Designing a minibinder against a SKP1-like protein

The target is a SKP1-like protein from the olive family, Oleaceae; the sequence shown may be just one domain of it. The site lies in its C-terminal half, where several helices and the loops around them present hydrophobic, aromatic and charged side chains.

Target sequence: MVKLRSSDNEEFEIEDSRAEQCVTLKNIIEDDCASSVIPVQVESQILSKVITYLNIHGDSSLDEKDKNQFDEKFVDEDFPLLFEYMLAANYLDIKSLLDVCSTKVANKIENKSVEFTRRLFGIENDFTQEEEEKYRQKYAWAFEGIEED

The starting binder has 66 residues and three helices: SSKVLVAIIKKLIKKSAKIKNKEKRKERKEALIYLIFFFHKYGLLTEEEKVELLKELRDEFKKAEQ

Here is the predicted structure of the unmutated complex.
């Protein structure tokens, strides 16, 4: 058992095998440094959900269909909560969770405008025409194939 | 945090390269290039991450044109 302390000081326990899905925790466990409570910079509400995810994905009695059905419900959330999951997955280095969440975010924004996407991430459209020409010249190789045929 | 954004943008690139309509695919490619520029300008991507995403975008859309 590994003991985790959330950023708001709640304690959680997780089996070593389930915790090893977090590369960060796996390294601590393998170095035999998990004898005390491990503080994690994740709020308790988010950490609880992440632990549930890890338990489902570490359960060898569940097949891929069961895990996929769980994942679909797990990421059926609005952007704020999805971003919290992704921040936690990045912090704990949980590649599968980051992949599932980033796929959901990408699906939700794939038909949205650049303006919608910029506002979602808090970015202003402040490129001048001169800046745009500089970028088009410097990165002309990235713009290949966009011009008229 | 920039790793999170990179993951999102990589998924967008792959999905956009699969758009069948050639004109819509071109418009989406250009939109993604500018989005990557904006994220870098506002410090949400490192210089290295910007270049890597632009290279991945080029490679994925080149495959779609073939």
């Amino acid at each position: 058992m590994v003991k985790l302390r959330s950023s708001d000081n709640e304690e959680f326990e997780i089996e070593d095998s389930r915790a090893e899905q977090c590369v960060t925790l796996k390294n601590i466990i393998e170095d035999d440094c998990a004898s005390s409570v491990i503080p994690v910079q994740v709020e308790s509400q988010i950490l609880s959900k992440v632990i549930t995810y890890l338990n489902i994905h570490g359960d060898s009695s569940l097949d891929e269909k069961d895990k996929n059905q769980f994942d679909e419900k797990f990421v059926d959330e609005d952007f704020p909560l999805l971003f919290e999951y992704m921040l936690a997955a990045n912090y704990l280095d949980i590649k599968s969770l980051l992949d599932v969440c980033s796929t959901k975010v990408a699906n939700k924004i794939e038909n949205k405008s650049v303006e919608f996407t910029r506002r979602l991430f808090g970015i202003e459209n402040d490129f001048t025409q001169e800046e745009e020409e500089k970028y088009r010249q410097k990165y002309a190789w990235a713009f290949e194939g966009i011009e008229e045929d | 945090s920039s790793k999170v954004l990179v993951a999102i943008i990589k998924k967008l690139i792959k999905k956009s390269a699969k758009i069948k309509n050639k004109e819509k695919r071109k418009e989406r490619k250009e939109a993604l290039i500018y989005l990557i520029f904006f994220f870098h300008k506002y410090g949400l991507l490192t210089e290295e991450e910007k270049v890597e995403l632009l290279k991945e975008l080029r490679d994925e859309f080149k495959k779609a044109e073939q």

All structures and outcomes here are computed rather than measured, so read every effect on binding as a prediction. Mutations are always in the binder, and each variant is built on and compared with the current lead, initially the starting design.

In helix 2, binder K26 lies against target I146 and forms a salt bridge with D149. What does K to R at position 26 do?

Result: Predicted binding is about unchanged, and the lead stays. Arginine keeps the positive charge, but the variant cannot be placed reliably on the target, so its contacts are unknown.

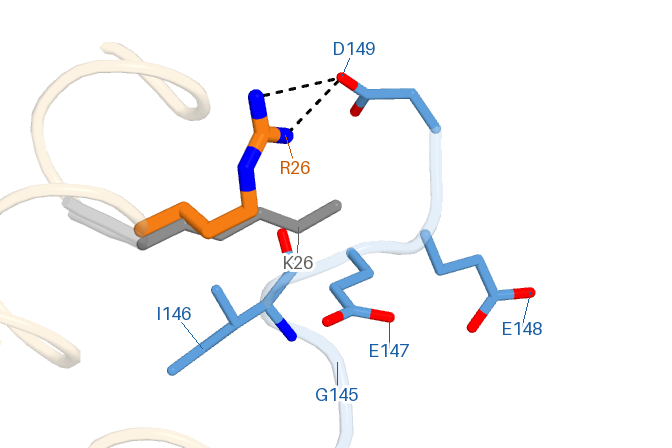
K to R at position 26 near target I146 and D149, with the old side chain gray, the new one orange and target residues blue. Each close-up shows one of several predicted models, with close polar atoms joined by dashes; the text counts only contacts that most of the models share.

Binder Y34, also in helix 2, touches target F127, E132 and F143 and hydrogen-bonds to R136. How does Y to R at position 34 fare?

Result: The variant is roughly level by the score and is not kept. Its position on the target is again uncertain, so this is weak evidence that the ring is dispensable.

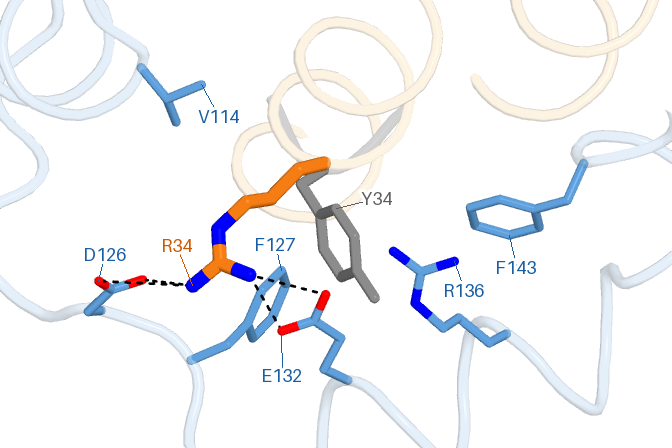
Y to R at position 34, with target F127, E132, R136 and F143.

In helix 3, binder K55 rests on target W141. What follows from K to R at position 55?

Result: There is no clear predicted effect, and the lead stands. Arginine also rests on W141, suggesting that either long, positive side chain suits the indole ring.

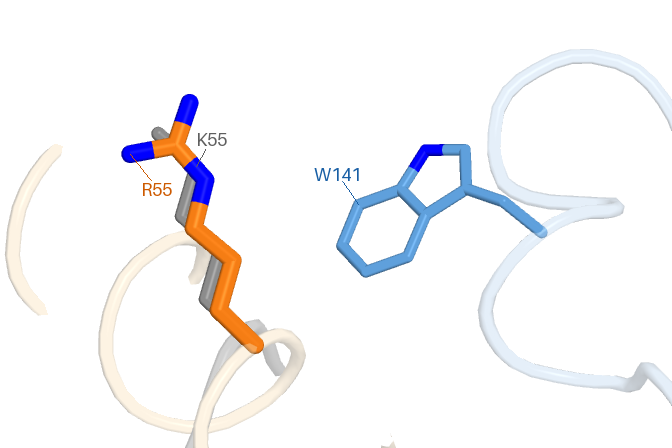
K to R at position 55, beside target W141.

Binder F38, in helix 2, sits among target R118, I123, N125 and F127. What is the effect of F to Y at position 38?

Result: The mutation is predicted to improve binding, and the variant becomes the current lead. Tyrosine keeps R118, I123 and F127, reaches V114 and hydrogen-bonds to D126. The added hydroxyl probably helps by pairing with the polar rim of this pocket while the ring still fills it.

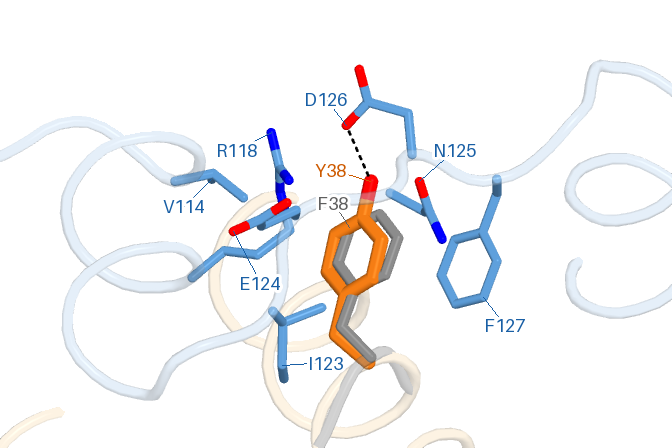
F to Y at position 38, with target V114, R118, I123, D126 and F127.

Binder F61, in helix 3, has no lasting contact with the target. What happens with F to N at position 61?

Result: The predicted effect is positive, and the mutation is carried forward. Asparagine makes no lasting contact either. Distant binder K15 picks up target A106, but the contacts do not explain the gain.

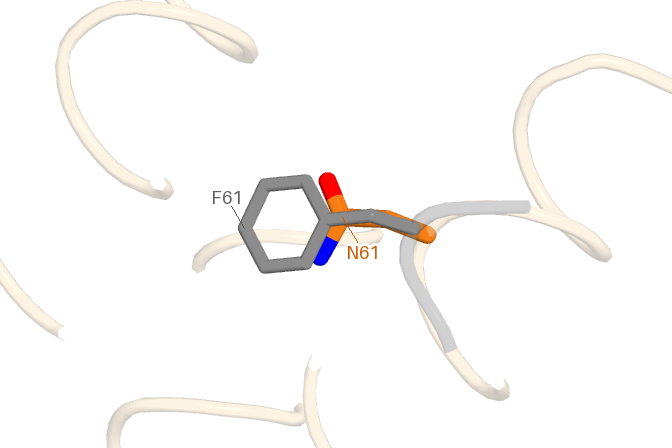
F to N at position 61, with no target residue near enough to draw.

In helix 2, binder F39 lies against target F121 and I123. How does F to S at position 39 compare?

Result: The variant is inferior by the score and is dropped. Serine loses F121 and only grazes I123. It is probably too small and polar to cover this hydrophobic patch.

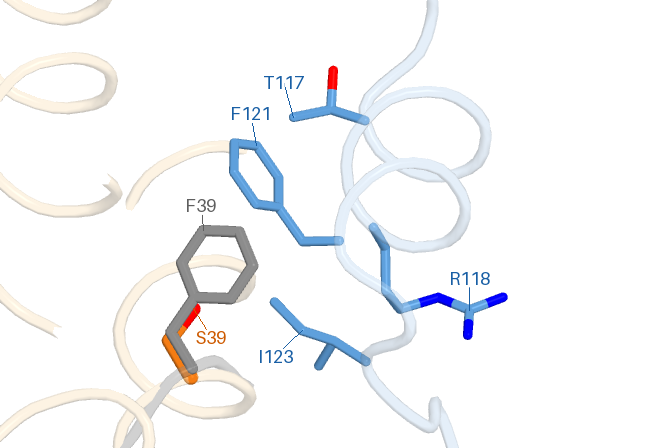
F to S at position 39, facing target F121 and I123.

Binder L54, in helix 3, nestles against target Y139 and W141. What does L to G at position 54 do?

Result: Predicted affinity decreases sharply, so leucine stays. Glycine leaves only a trace of contact with W141, and binder helix 2 loses contacts with target E144 to I146. Removing the side chain likely uncovers the aromatic pair, and glycine may also loosen the helix.

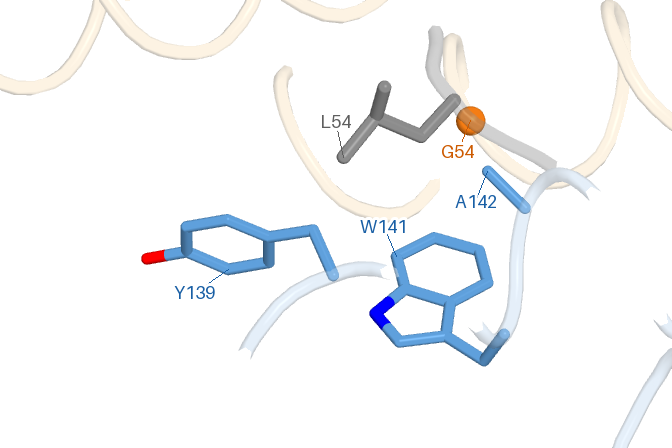
L to G at position 54, with target Y139, W141 and A142.

Binder I33, in helix 2, contacts target A142 and F143. What comes of I to R at position 33?

Result: A large predicted loss rules the variant out. Arginine still touches F143, hydrogen-bonds to the A142 backbone and forms a salt bridge with E147, but binder K26, E30 and Y34 each lose a contact. The new polar bonds apparently cannot make up for the fit of isoleucine.

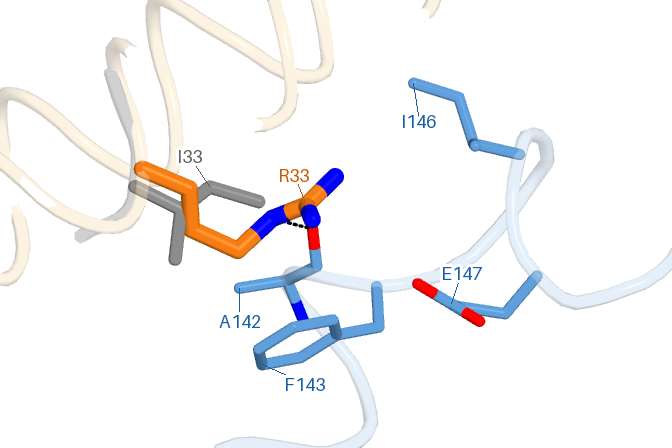
I to R at position 33, with target A142, F143 and E147.

In helix 1, binder L5 touches target F121. How does L to Y at position 5 fare?

Result: Predicted affinity increases greatly, making this the current lead. Tyrosine spans target F83 and F121, and neighbouring binder V4 now meets F83 too. The larger ring probably ties helix 1 into an aromatic patch that leucine only partly reached.

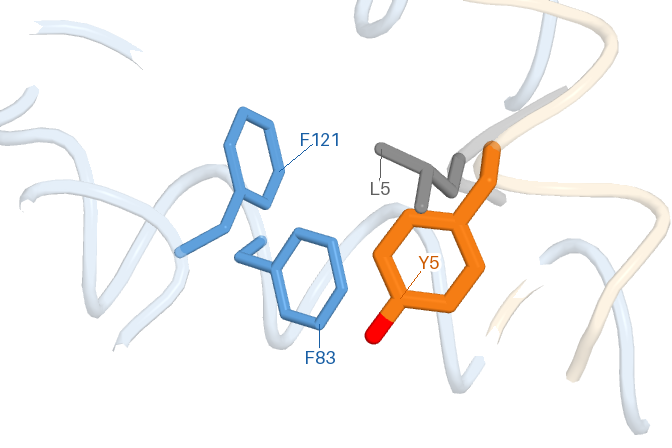
L to Y at position 5, with target F83 and F121.

Binder K29 hydrogen-bonds to the backbone of target E144 and touches I146, while K41 meets F127 and pairs with E131. Binder L54 contacts target Y139 and W141, and K55 contacts W141. What happens on combining K to R at position 29, K to M at 41, L to V at 54 and K to F at 55?

Result: The set is predicted to impair binding and is discarded. Binder R29 adds a hydrogen bond to the A142 backbone but leaves I146, M41 cannot pair with E131, V54 trades Y139 for A142, and F55 stays on W141. Binder K50 also stops leaning on Y139. The lost salt bridge and reduced cover of Y139 are plausible causes, though no mutation is isolated.

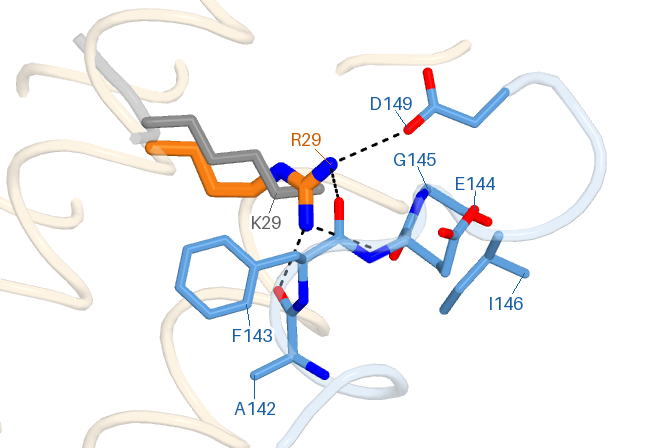
K to R at position 29, with target A142, E144 and I146.

In helix 1, binder V4 contacts target F83, M86, L87 and N90. In helix 2, binder K29 holds target E144 and I146, F37 sits among F127, Y135, Y139 and F143, and Y38 occupies its pocket by D126. What is the joint effect of V to F at position 4, K to L at 29, F to M at 37 and Y to R at 38?

Result: The variant is far inferior by the score, and the lead is unchanged. No dependable bound arrangement emerges. Replacing neighbouring rings at the heart of the interface could be responsible, but so could the other mutations.

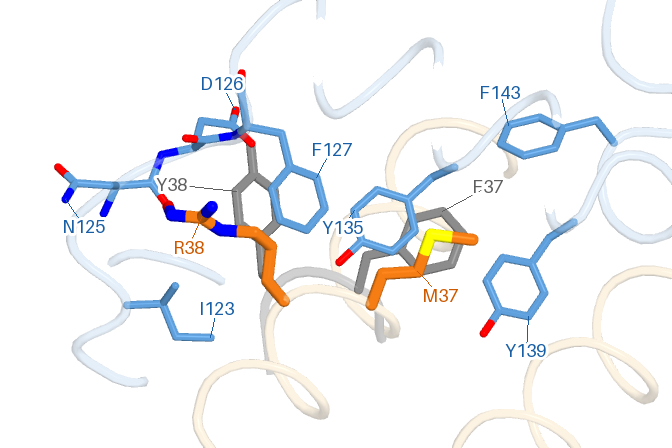
Y to R at position 38 and F to M at 37, with target D126, F127, Y135, Y139 and F143.

Binder R58, in helix 3, lies against target W141. What does R to S at position 58 do?

Result: Predicted affinity holds about steady, and arginine is retained. Serine hardly reaches W141, so this contact seems to contribute little, perhaps because binder L54 and K55 still cover the ring.

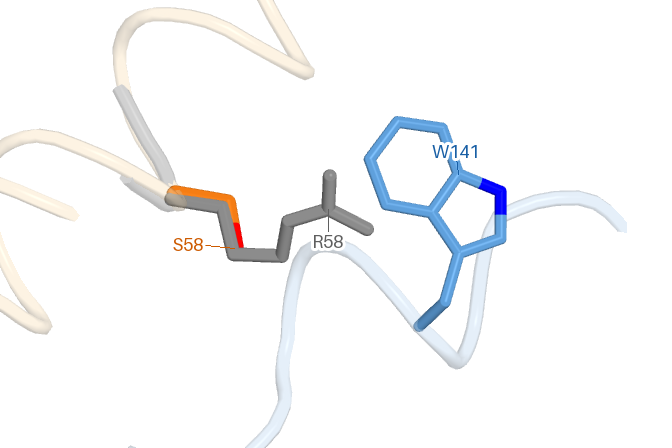
R to S at position 58, beside target W141.

In helix 1, binder K11 forms a salt bridge with target D99, hydrogen-bonds to T103 and lies along S102 and A106. What follows from K to E at position 11?

Result: The predicted effect is strongly negative, and lysine stays. Glutamate still touches S102 and T103, but the salt bridge and hydrogen bond vanish, as does the pairing of binder K15 with target E110. A negative charge is likely unwelcome so near D99.

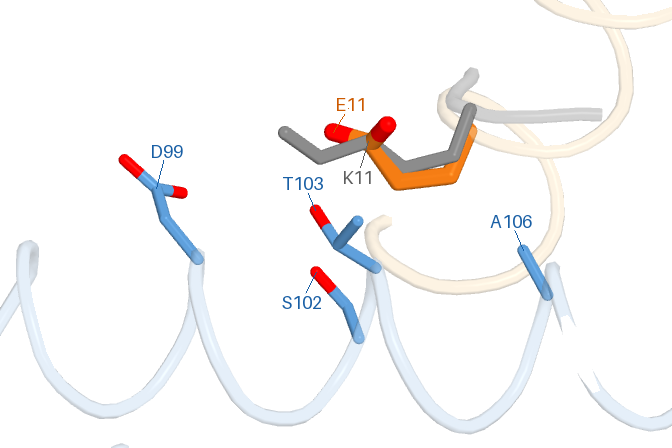
K to E at position 11, with target D99, S102, T103 and A106.

Binder K3 only brushes target N90, and E23 has no persistent contact. Binder K26 now hydrogen-bonds to the backbone of target G145 and touches I146, while L44, in a loop, skims I123. How do K to E at position 3, E to K at 23, K to R at 26 and L to Y at 44 fare together?

Result: There is a predicted gain, and all four are carried forward. Binder Y44 lies against target F121 and I123 and hydrogen-bonds to the F121 backbone. Binder R26 keeps the lysine's contacts and adds a salt bridge with D149, while E3 and K23 merely graze N90 and E148. Binder R28 also gains hydrogen bonds to the backbone of target I109 and E110. Fuller hydrophobic cover and more positive charge by the acidic tail may both help, but credit cannot be assigned; R26 alone made no clear difference in the starting design.

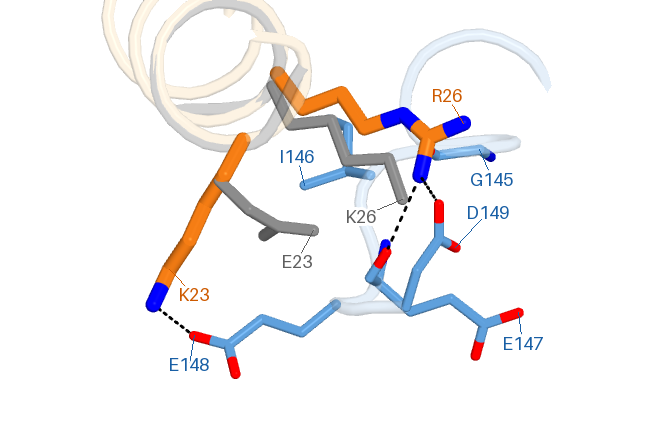
K to R at position 26 and E to K at 23, with target G145, I146, E148 and D149.

In helix 2, binder R28 hydrogen-bonds to the backbone of target I109, E110 and K112. Binder I33 touches target A142 and F143, L35 touches V114 and T117, and F39 touches F121 and I123. What comes of R to K at position 28, I to L at 33, L to Y at 35 and F to M at 39?

Result: Together they are predicted to impair binding severely, and none is kept. Binder K28 bonds only to E110, L33 adds I146, Y35 hydrogen-bonds to T117 but loses V114, and M39 loses I123. Thinner backbone bonding and poorer hydrophobic fit may share the blame.

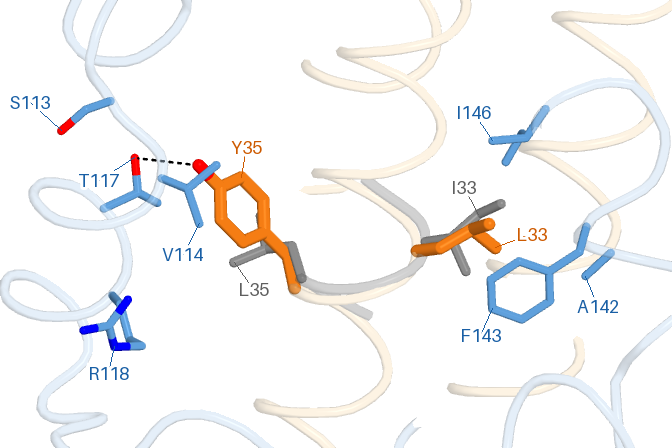
I to L at position 33 and L to Y at 35, with target V114, T117, A142, F143 and I146.

Binder E30, in helix 2, forms a salt bridge with target R136 and touches I146. What does E to K at position 30 do?

Result: The two designs are about equal by the score, so the lead stands. Lysine keeps I146 and pairs with E147, but sits close to the positive R136. The new attraction may offset what is given up.

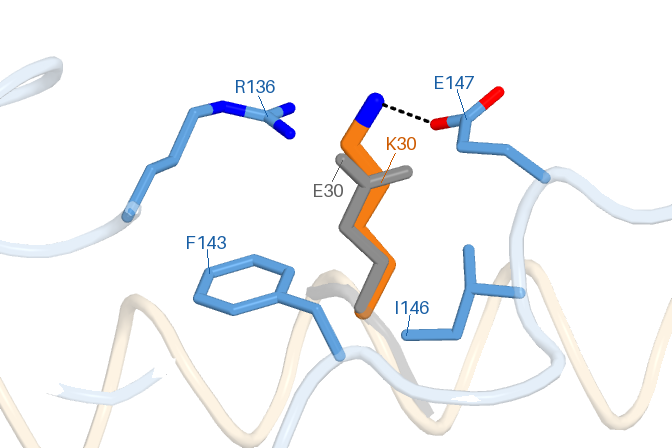
E to K at position 30, with target R136, I146 and E147.

Binder V4 still sits against target F83, M86, L87 and N90. What is the effect of V to R at position 4?

Result: Predicted affinity decreases, and valine remains. Arginine reaches target L98 but leaves F83, which binder Y5 also loses. A long, charged side chain probably fits this largely hydrophobic patch less well.

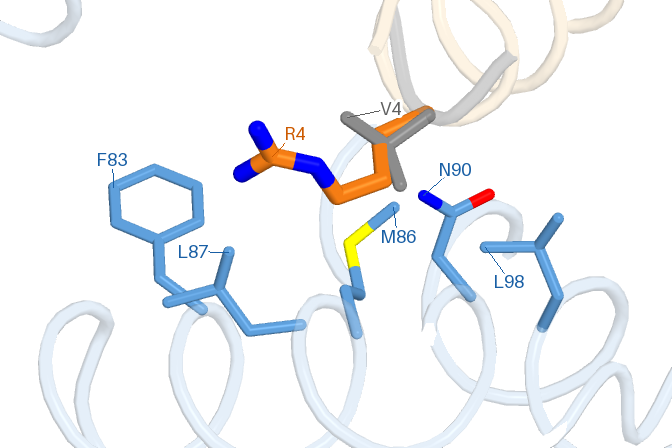
V to R at position 4, with target F83, M86, L87, N90 and L98.

The best design overall is the current lead, which carries E3, Y5, K23, R26, Y38, Y44 and N61. It is far superior to the start by the score, and its interface is modelled with confidence.

Final sequence: SSEVYVAIIKKLIKKSAKIKNKKKRRERKEALIYLIFYFHKYGYLTEEEKVELLKELRDENKKAEQ

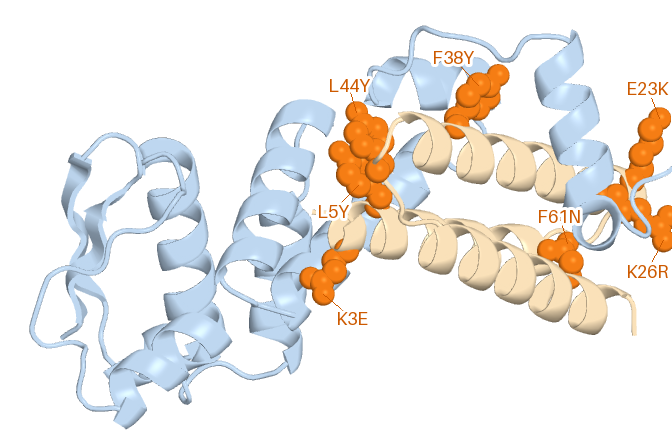
The final complex, with the target pale blue, the binder pale orange and side chains that differ from the start as orange spheres.

For this target, the predictions favor broad hydrophobic cover edged with matched polar groups. Binder helix 1 does best with compact valine at 4, tyrosine at 5 spanning target F83 and F121, and lysine at 11 facing D99. Helix 2 favors isoleucine at 33 against target A142 and F143, tyrosine at 38 bonding to D126, and a large hydrophobic side chain such as phenylalanine at 39. Helix 3 favors leucine at 54 on target Y139 and W141.

Binder R26, R28, L35, F37, K41 and Y44 also make good contacts, but their support comes only from combined mutations. Positions 30, 55 and 58 tolerate the replacements tried, and asparagine is preferred to phenylalanine at 61, away from the interface. The predictions argue against a negative charge at 11, arginine at 4 or 33, and very small residues at 39 or 54.